# Designing a minibinder for an HTH IS408-type domain-containing protein

The target is an HTH IS408-type domain-containing protein from a Clostridiales bacterium.

Target sequence: MSKVKEILRLKFDAGLSLRDIAASCNCGKSTVDDVLRRAQNAKISWPCDLNDKELLSLIYPPAEVRKVAAEPDLNYIFSEMKRKHVTLMLLWEEYKRDNPDGLMYTQFCERYRSFKKTNQISCILNIKPESQCR

Starting binder: FKINFKEMKNVKEGRRKVNEKFREFAKDFKREYREEYGGDDDDSDRDLRDMLRMHYEDMLRIVNDYFEDGDDGEDFRDIFDDIIDDIL

Co-folded model of the target and the binder:
Amino acid sequence: MSKVKEILRLKFDAGLSLRDIAASCNCGKSTVDDVLRRAQNAKISWPCDLNDKELLSLIYPPAEVRKVAAEPDLNYIFSEMKRKHVTLMLLWEEYKRDNPDGLMYTQFCERYRSFKKTNQISCILNIKPESQCR
Amino acid sequence: FKINFKEMKNVKEGRRKVNEKFREFAKDFKREYREEYGGDDDDSDRDLRDMLRMHYEDMLRIVNDYFEDGDDGEDFRDIFDDIIDDIL
């Protein structure tokens, strides 16, 4: 059961307070409040027959379809993040300046996190990784 | 994120302002993340927490560098955890 569905169940079946729901679901009060507000705005009734994916799509609808955003140079960003005074926000601002239609900061951060997790560059190199900063 | 250092008397006030601004930022960041990716599981929350921690530490570093004062005596990890536990 998704966290969204559990929050709704506790609210409408058990009648718990926002604080008690947050404690029970092990999440922030802000999360509970946001879910309840979104459910009200989407006019979701309880009990609902929706499966978890359908409910999640109503609570967090997909962003409007748009043109493909310019892909950030993740190798460059990874190299620059090693420098002492460089922050991810600074690199995003530079990227966004060059690419006004580019990724929003949240998307930029997720791309960087995913790149770090994949770690494909470090496995096979006979050459030094730091030479990739250009 | 912007900090007006002219309105701040010392690093302690700067760190307090970071905590206020970060809380506001984290709520917006979570909202945008959930709208884009739709995740609400423990893996999504862990990833979100990691990204927010990086940003919080960067904000603190900016303030500490401006006042030329390192972090001492203040348990900013506990403060971060309290803020994030209230949001996530």

All structures and effects on binding described here are computed predictions, not laboratory measurements.

## Helix 2 and the target surface around Arg113

The binder change Met54→Tyr is predicted to be deleterious. Methionine rests against the target's Leu88 and Tyr112, whereas the mutant has no reliable bound pose. A rigid ring may be unable to fit where a flexible chain does.

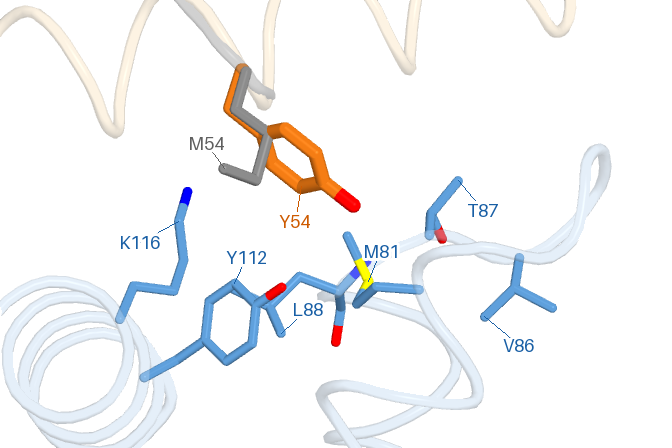
Met54→Tyr overlaid on the parent's pose near target Leu88 and Tyr112, with the old side chain gray, the new one orange and target residues blue. Dashes in these pictures mark polar contacts in a single prediction; the discussion ignores those that don't recur across predictions.

A mutant combining Glu35→Arg and Met51→Arg is expected to be a weaker binder, and it too cannot be placed with confidence. In the parent sequence, Glu35 pairs with target Arg38, and Met51 lies against target Cys109 and Arg113. Either new arginine could be repelled by these positive neighbors.

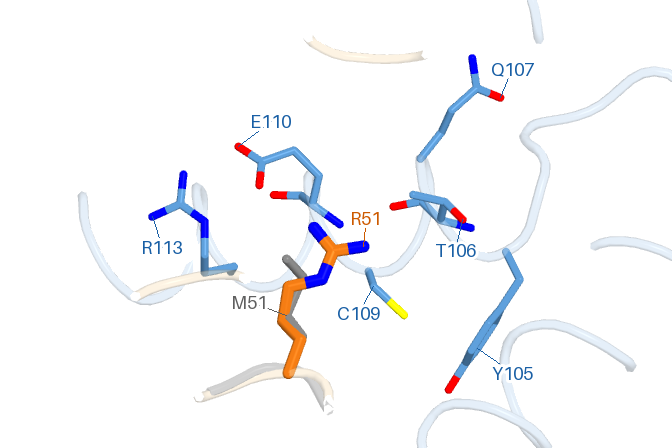
Met51→Arg overlaid on the parent's pose near target Cys109, Glu110 and Arg113.

With Asp47→Arg and Met51→Asn, the binder is predicted to bind more tightly, and this mutant becomes the parent sequence. Asn51 keeps methionine's packing and adds hydrogen bonds to the side chain and backbone of target Glu110. The pose shifts, and binder Tyr33 also bonds to Glu110. These gains may outweigh trading a salt bridge with target Arg113 for like charges at position 47.

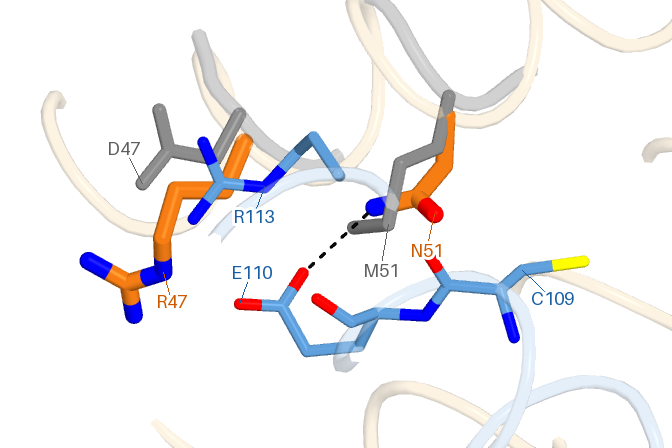
Met51→Asn and Asp47→Arg beside target Cys109, Glu110 and Arg113.

Together, Asp40→Arg and Asn51→Leu are predicted to be neutral, so the parent sequence stays. Neither residue at position 40 holds a steady contact. Leu51 still packs but cannot hydrogen-bond to target Glu110, which pairs with binder Arg47 in a shifted pose, perhaps compensating.

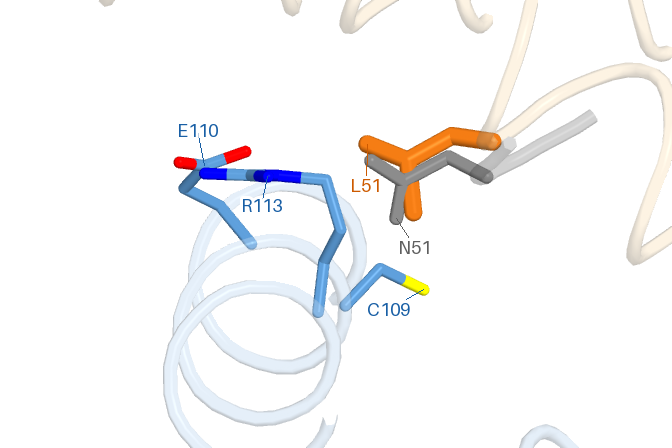
Asn51→Leu beside target Cys109, Glu110 and Arg113.

## Helix 1 and the adjoining loop

The pair Glu36→Asp and Asp40→Leu is predicted to be strongly beneficial and is carried forward. Asp36 retains the hydrogen bond to target Gln107, with less packing. In the loop, Leu40 settles against target Val4, Thr31 and Tyr60, which aspartate did not steadily reach. This nonpolar contact is a plausible cause, although both changes arrive together and the pose moves.

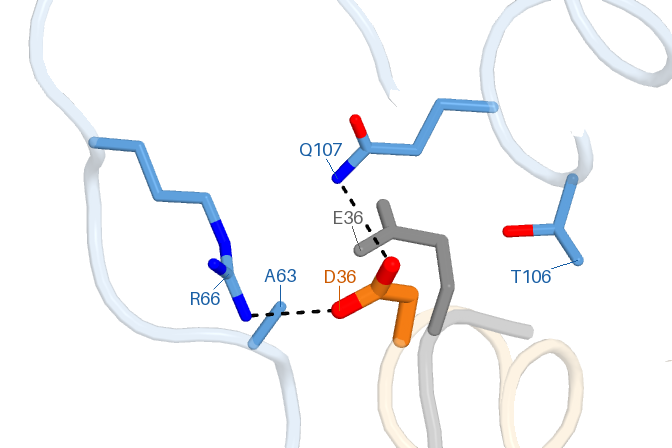
Glu36→Asp near target Thr106 and Gln107.

Combining Phe29→Tyr with Asp36→Asn gives a mutant expected to be a much weaker binder. Tyr29 meets the same target residues as phenylalanine: Tyr105, Thr106 and Cys109. Asn36 hydrogen-bonds to target Arg66 and Thr106 in place of Gln107, while binder Asn51 loses some of its contacts. Burying a hydroxyl at position 29 may be costly, but the contacts do not clearly explain so large a drop.

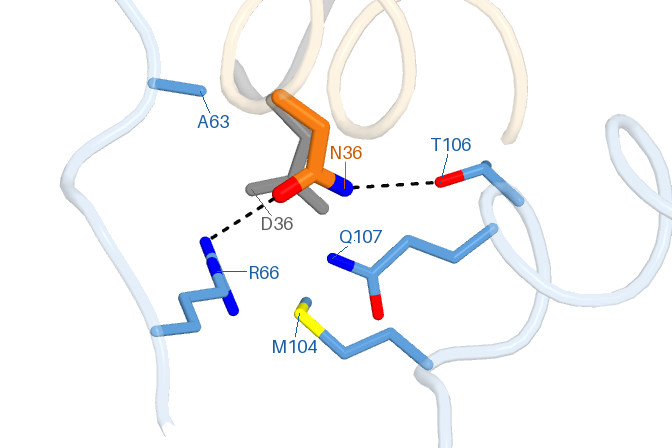
Asp36→Asn near target Arg66, Thr106 and Gln107.

The mutant with Phe25→Tyr and Asp36→Glu is predicted to bind more weakly. Position 25 exchanges packing on target Tyr105 for a hydrogen bond, and Glu36 adds packing to its bond with target Gln107. Binder Asn51 lets go of the target's Glu110 backbone. The lost ring packing could matter, though neither change is isolated.

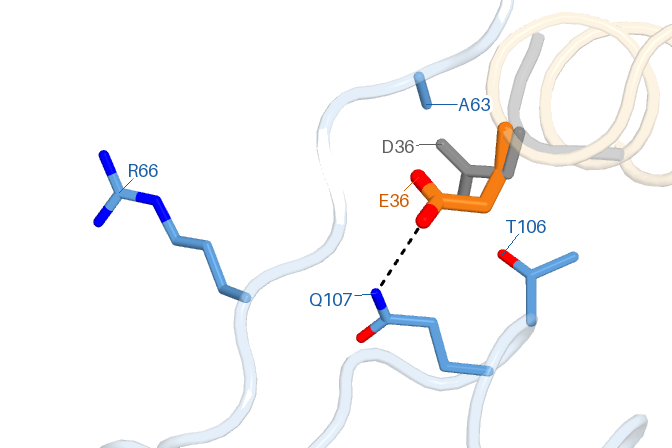
Asp36→Glu near target Thr106 and Gln107.

Asp41→Phe with Asp65→Glu is predicted to be deleterious. Loop residue Asp41 touches target Leu56, but phenylalanine finds no lasting partner, and neighboring Leu40 slips off target Thr31. On helix 2, Glu65 stays against target Lys84 and His85 and adds a hydrogen bond to the latter's backbone. Disturbing the loop may cost more than that bond returns.

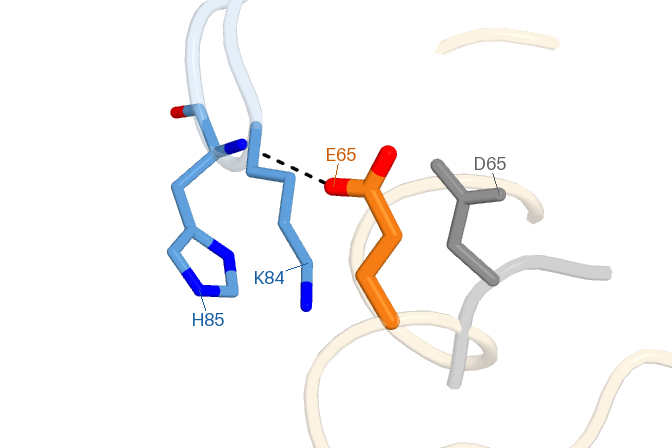
Asp65→Glu beside target Lys84 and His85.

## The face around target Thr106 and Glu110

Introducing Tyr33→Trp and Arg47→His yields a binder expected to be weaker. Tyr33 on helix 1 hydrogen-bonds to target Glu110, and in the current parent sequence Arg47 forms a salt bridge with it. Both replacements pack against Glu110 without those bonds, suggesting that this carboxylate needs polar partners.

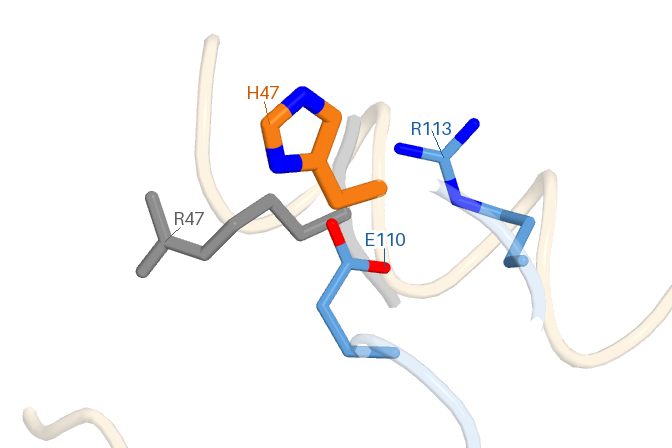
Arg47→His beside target Glu110 and Arg113.

On its own, Asp36→Met is predicted to be beneficial, making this mutant the parent sequence. Methionine gives up the hydrogen bond to target Gln107 and lies across both Thr106 and Gln107. Elsewhere, binder Lys30 and Arg31 gain salt bridges to target Asp34. Position 36 evidently needs no acid, and a longer, uncharged chain seems to suit it.

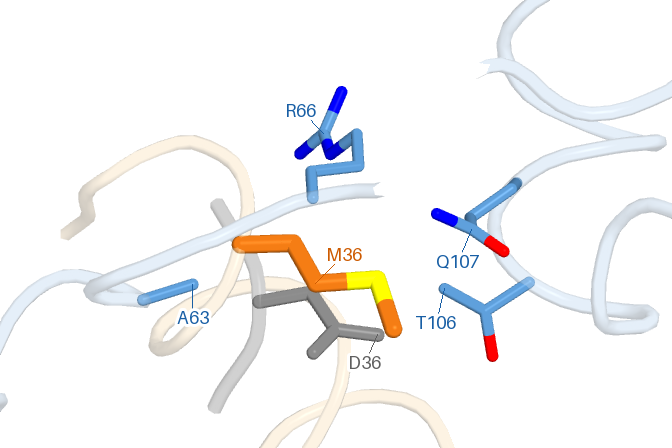
Asp36→Met near target Thr106 and Gln107.

Binding is predicted to be much weaker with Phe29→Met and Met54→Leu. Met29 touches target Trp92 and Tyr105 but leaves Thr106 and Cys109, which the ring covered. Met54 packs against target Tyr112 and Arg113, whereas the shorter, branched leucine only grazes Arg113. Either loss of packing could be responsible.

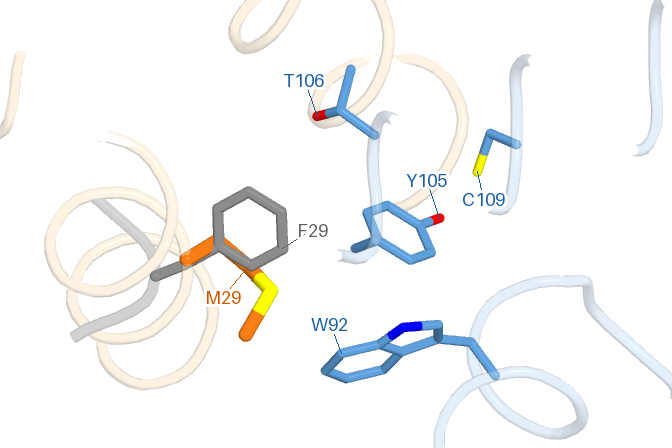
Phe29→Met among target Trp92, Tyr105, Thr106 and Cys109.

## The patch around target Tyr60

The double change Arg31→Gly and Asp85→Gly is expected to give a stronger binder and is kept. Arg31 has a salt bridge to target Asp34 but also sits near the like-charged target Arg37; glycine has neither interaction. Binder Arg34 now hydrogen-bonds to target Tyr60, and Glu35 packs on that ring and bonds to the backbone of target Ala63. Removing the arginine may let helix 1 settle closer. Position 85, on helix 3, only brushes the target before and after, though its contribution cannot be separated.

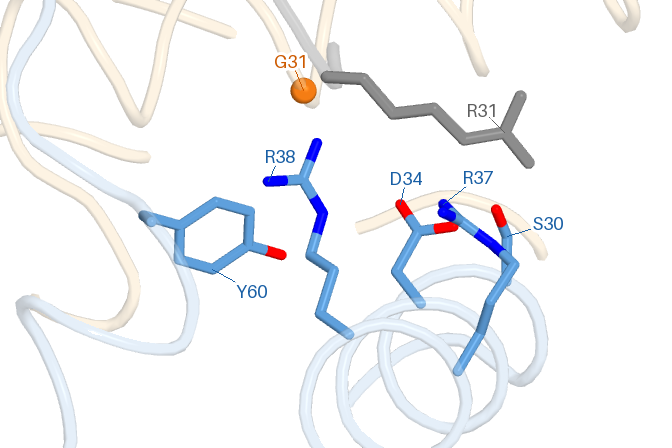
Arg31→Gly near target Asp34, Arg37, Arg38 and Tyr60.

Leu40→Tyr together with Asp58→Leu is predicted to be strongly deleterious. In the parent sequence, Leu40 rests on target Tyr60, while Asp58 on helix 2 touches target Thr87 and hydrogen-bonds to the backbone of target Leu88. The mutant has no trustworthy pose. Tyrosine may be too bulky, and leucine's side chain cannot supply aspartate's bond.

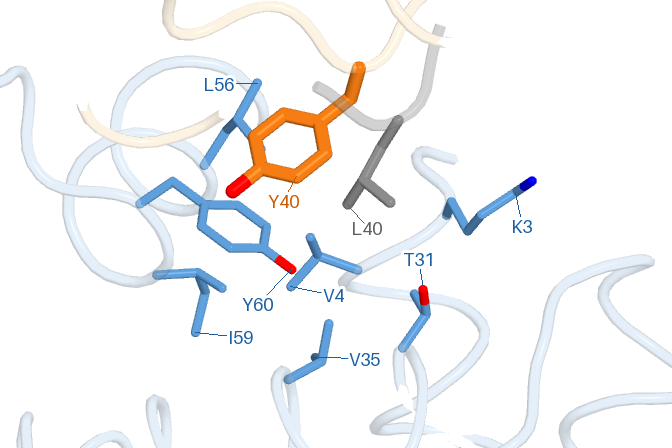
Leu40→Tyr overlaid on the parent's pose near target Val4, Thr31 and Tyr60.

The single change Leu40→Asn is predicted to make the binder bind far more weakly, again leaving its placement uncertain. Asparagine is close to leucine in size but polar, so the current pose probably relies on nonpolar packing against target Tyr60.

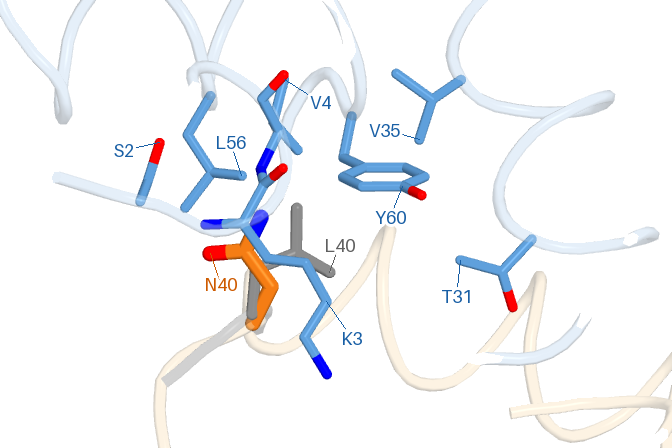
Leu40→Asn near target Val4, Thr31 and Tyr60.

## Helices 1 and 2 along target Thr106 to Arg113

A mutant carrying Met36→Gln and Gly85→Arg is predicted to be neutral and is not retained. Gln36 still packs on target Gln107 but leaves Thr106, where binder Glu32 gains packing. Arg85, like glycine, scarcely meets target Cys27 and Gly28. Both positions appear to allow some latitude.

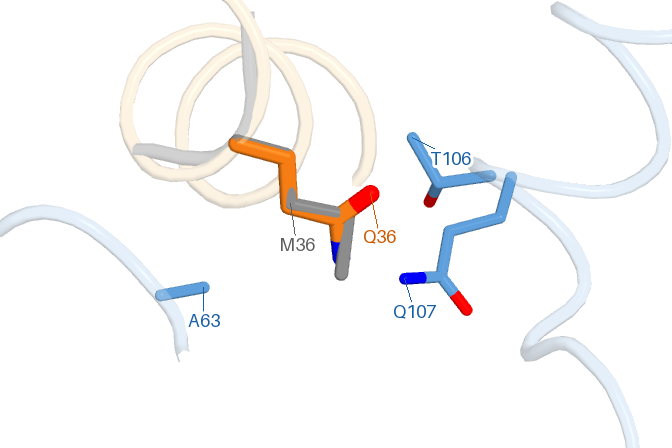
Met36→Gln near target Ala63, Thr106 and Gln107.

With Lys30→Asn and Glu32→Ala, a far weaker binder is expected, and no dependable pose emerges. Lys30 hydrogen-bonds to target Ser30 and forms a salt bridge with target Asp34, while Glu32 hydrogen-bonds to target Thr106. The shorter, uncharged replacements probably cannot maintain these links, though their separate effects are unknown.

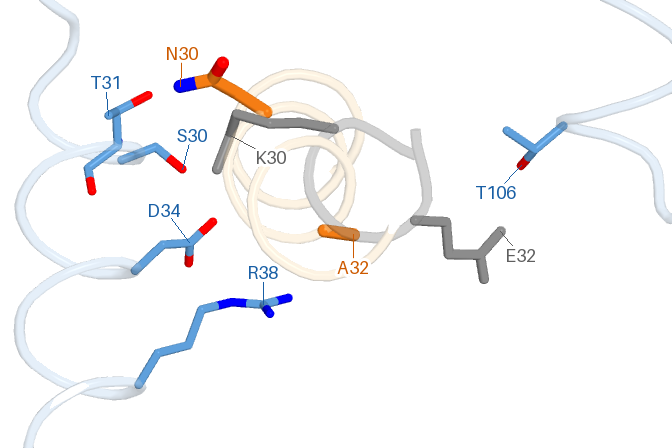
Lys30→Asn and Glu32→Ala overlaid on the parent's pose near target Ser30, Asp34 and Thr106.

Asn51→Glu alone is predicted to be strongly deleterious. Glutamate gains a salt bridge to target Arg113, but replaces asparagine's hydrogen bonds to target Glu110 with a negative charge beside it. Binder Tyr33 also loses its hold on Glu110. Repulsion appears to outweigh the new ion pair.

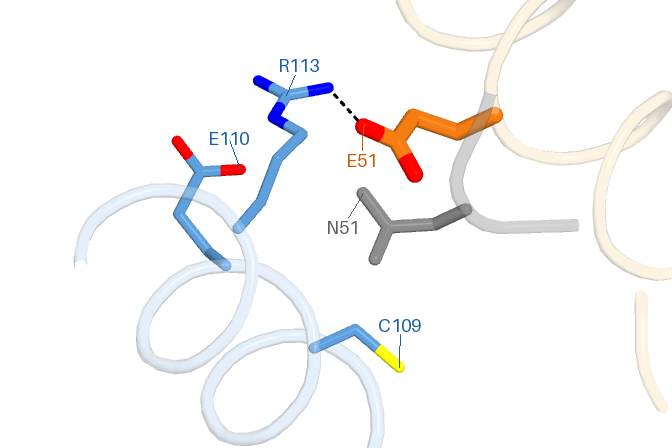
Asn51→Glu beside target Cys109, Glu110 and Arg113.

## The whole interface

The best design carries Arg31→Gly, Glu36→Met, Asp40→Leu, Asp47→Arg, Met51→Asn and Asp85→Gly. It is predicted to bind much more tightly than the starting binder, with a confidently modelled interface.

Final binder: FKINFKEMKNVKEGRRKVNEKFREFAKDFKGEYREMYGGLDDDSDRRLRDNLRMHYEDMLRIVNDYFEDGDDGEDFRDIFDDIIGDIL

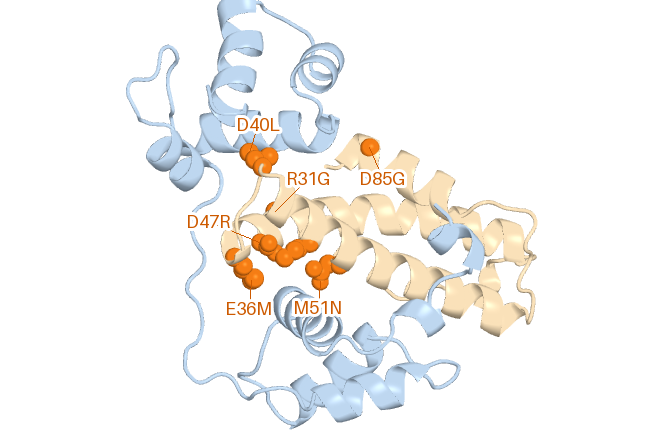
The final complex, with the target pale blue, the binder pale orange and side chains that differ from the start as orange spheres.

The predictions favor leucine at binder position 40, against target Tyr60, and an uncharged residue at 51. Asparagine there joins binder Tyr33 in hydrogen-bonding to target Glu110, although leucine is tolerated in one paired change. They also favor flexible methionine at 54, against target Leu88 and Tyr112, and a long, uncharged chain at 36, over target Gln107.

Evidence from paired changes is less direct. It supports phenylalanines at binder positions 25 and 29 near target Tyr105 and Thr106, arginine at 47 and glycine at 31. It also supports keeping binder Lys30, Glu32, Glu35 and Asp58, whose respective target partners are Asp34, Thr106, Arg38 and the Leu88 backbone. Binder residues 86 to 88 hold target Gly28 to Thr31 through backbone hydrogen bonds, but their side chains are untested.

The clearest things to avoid, according to the predictions, are a negative charge at binder position 51, a small polar replacement for Leu40 and a bulky ring at 54. A new salt bridge is worth judging alongside every other charge it brings close.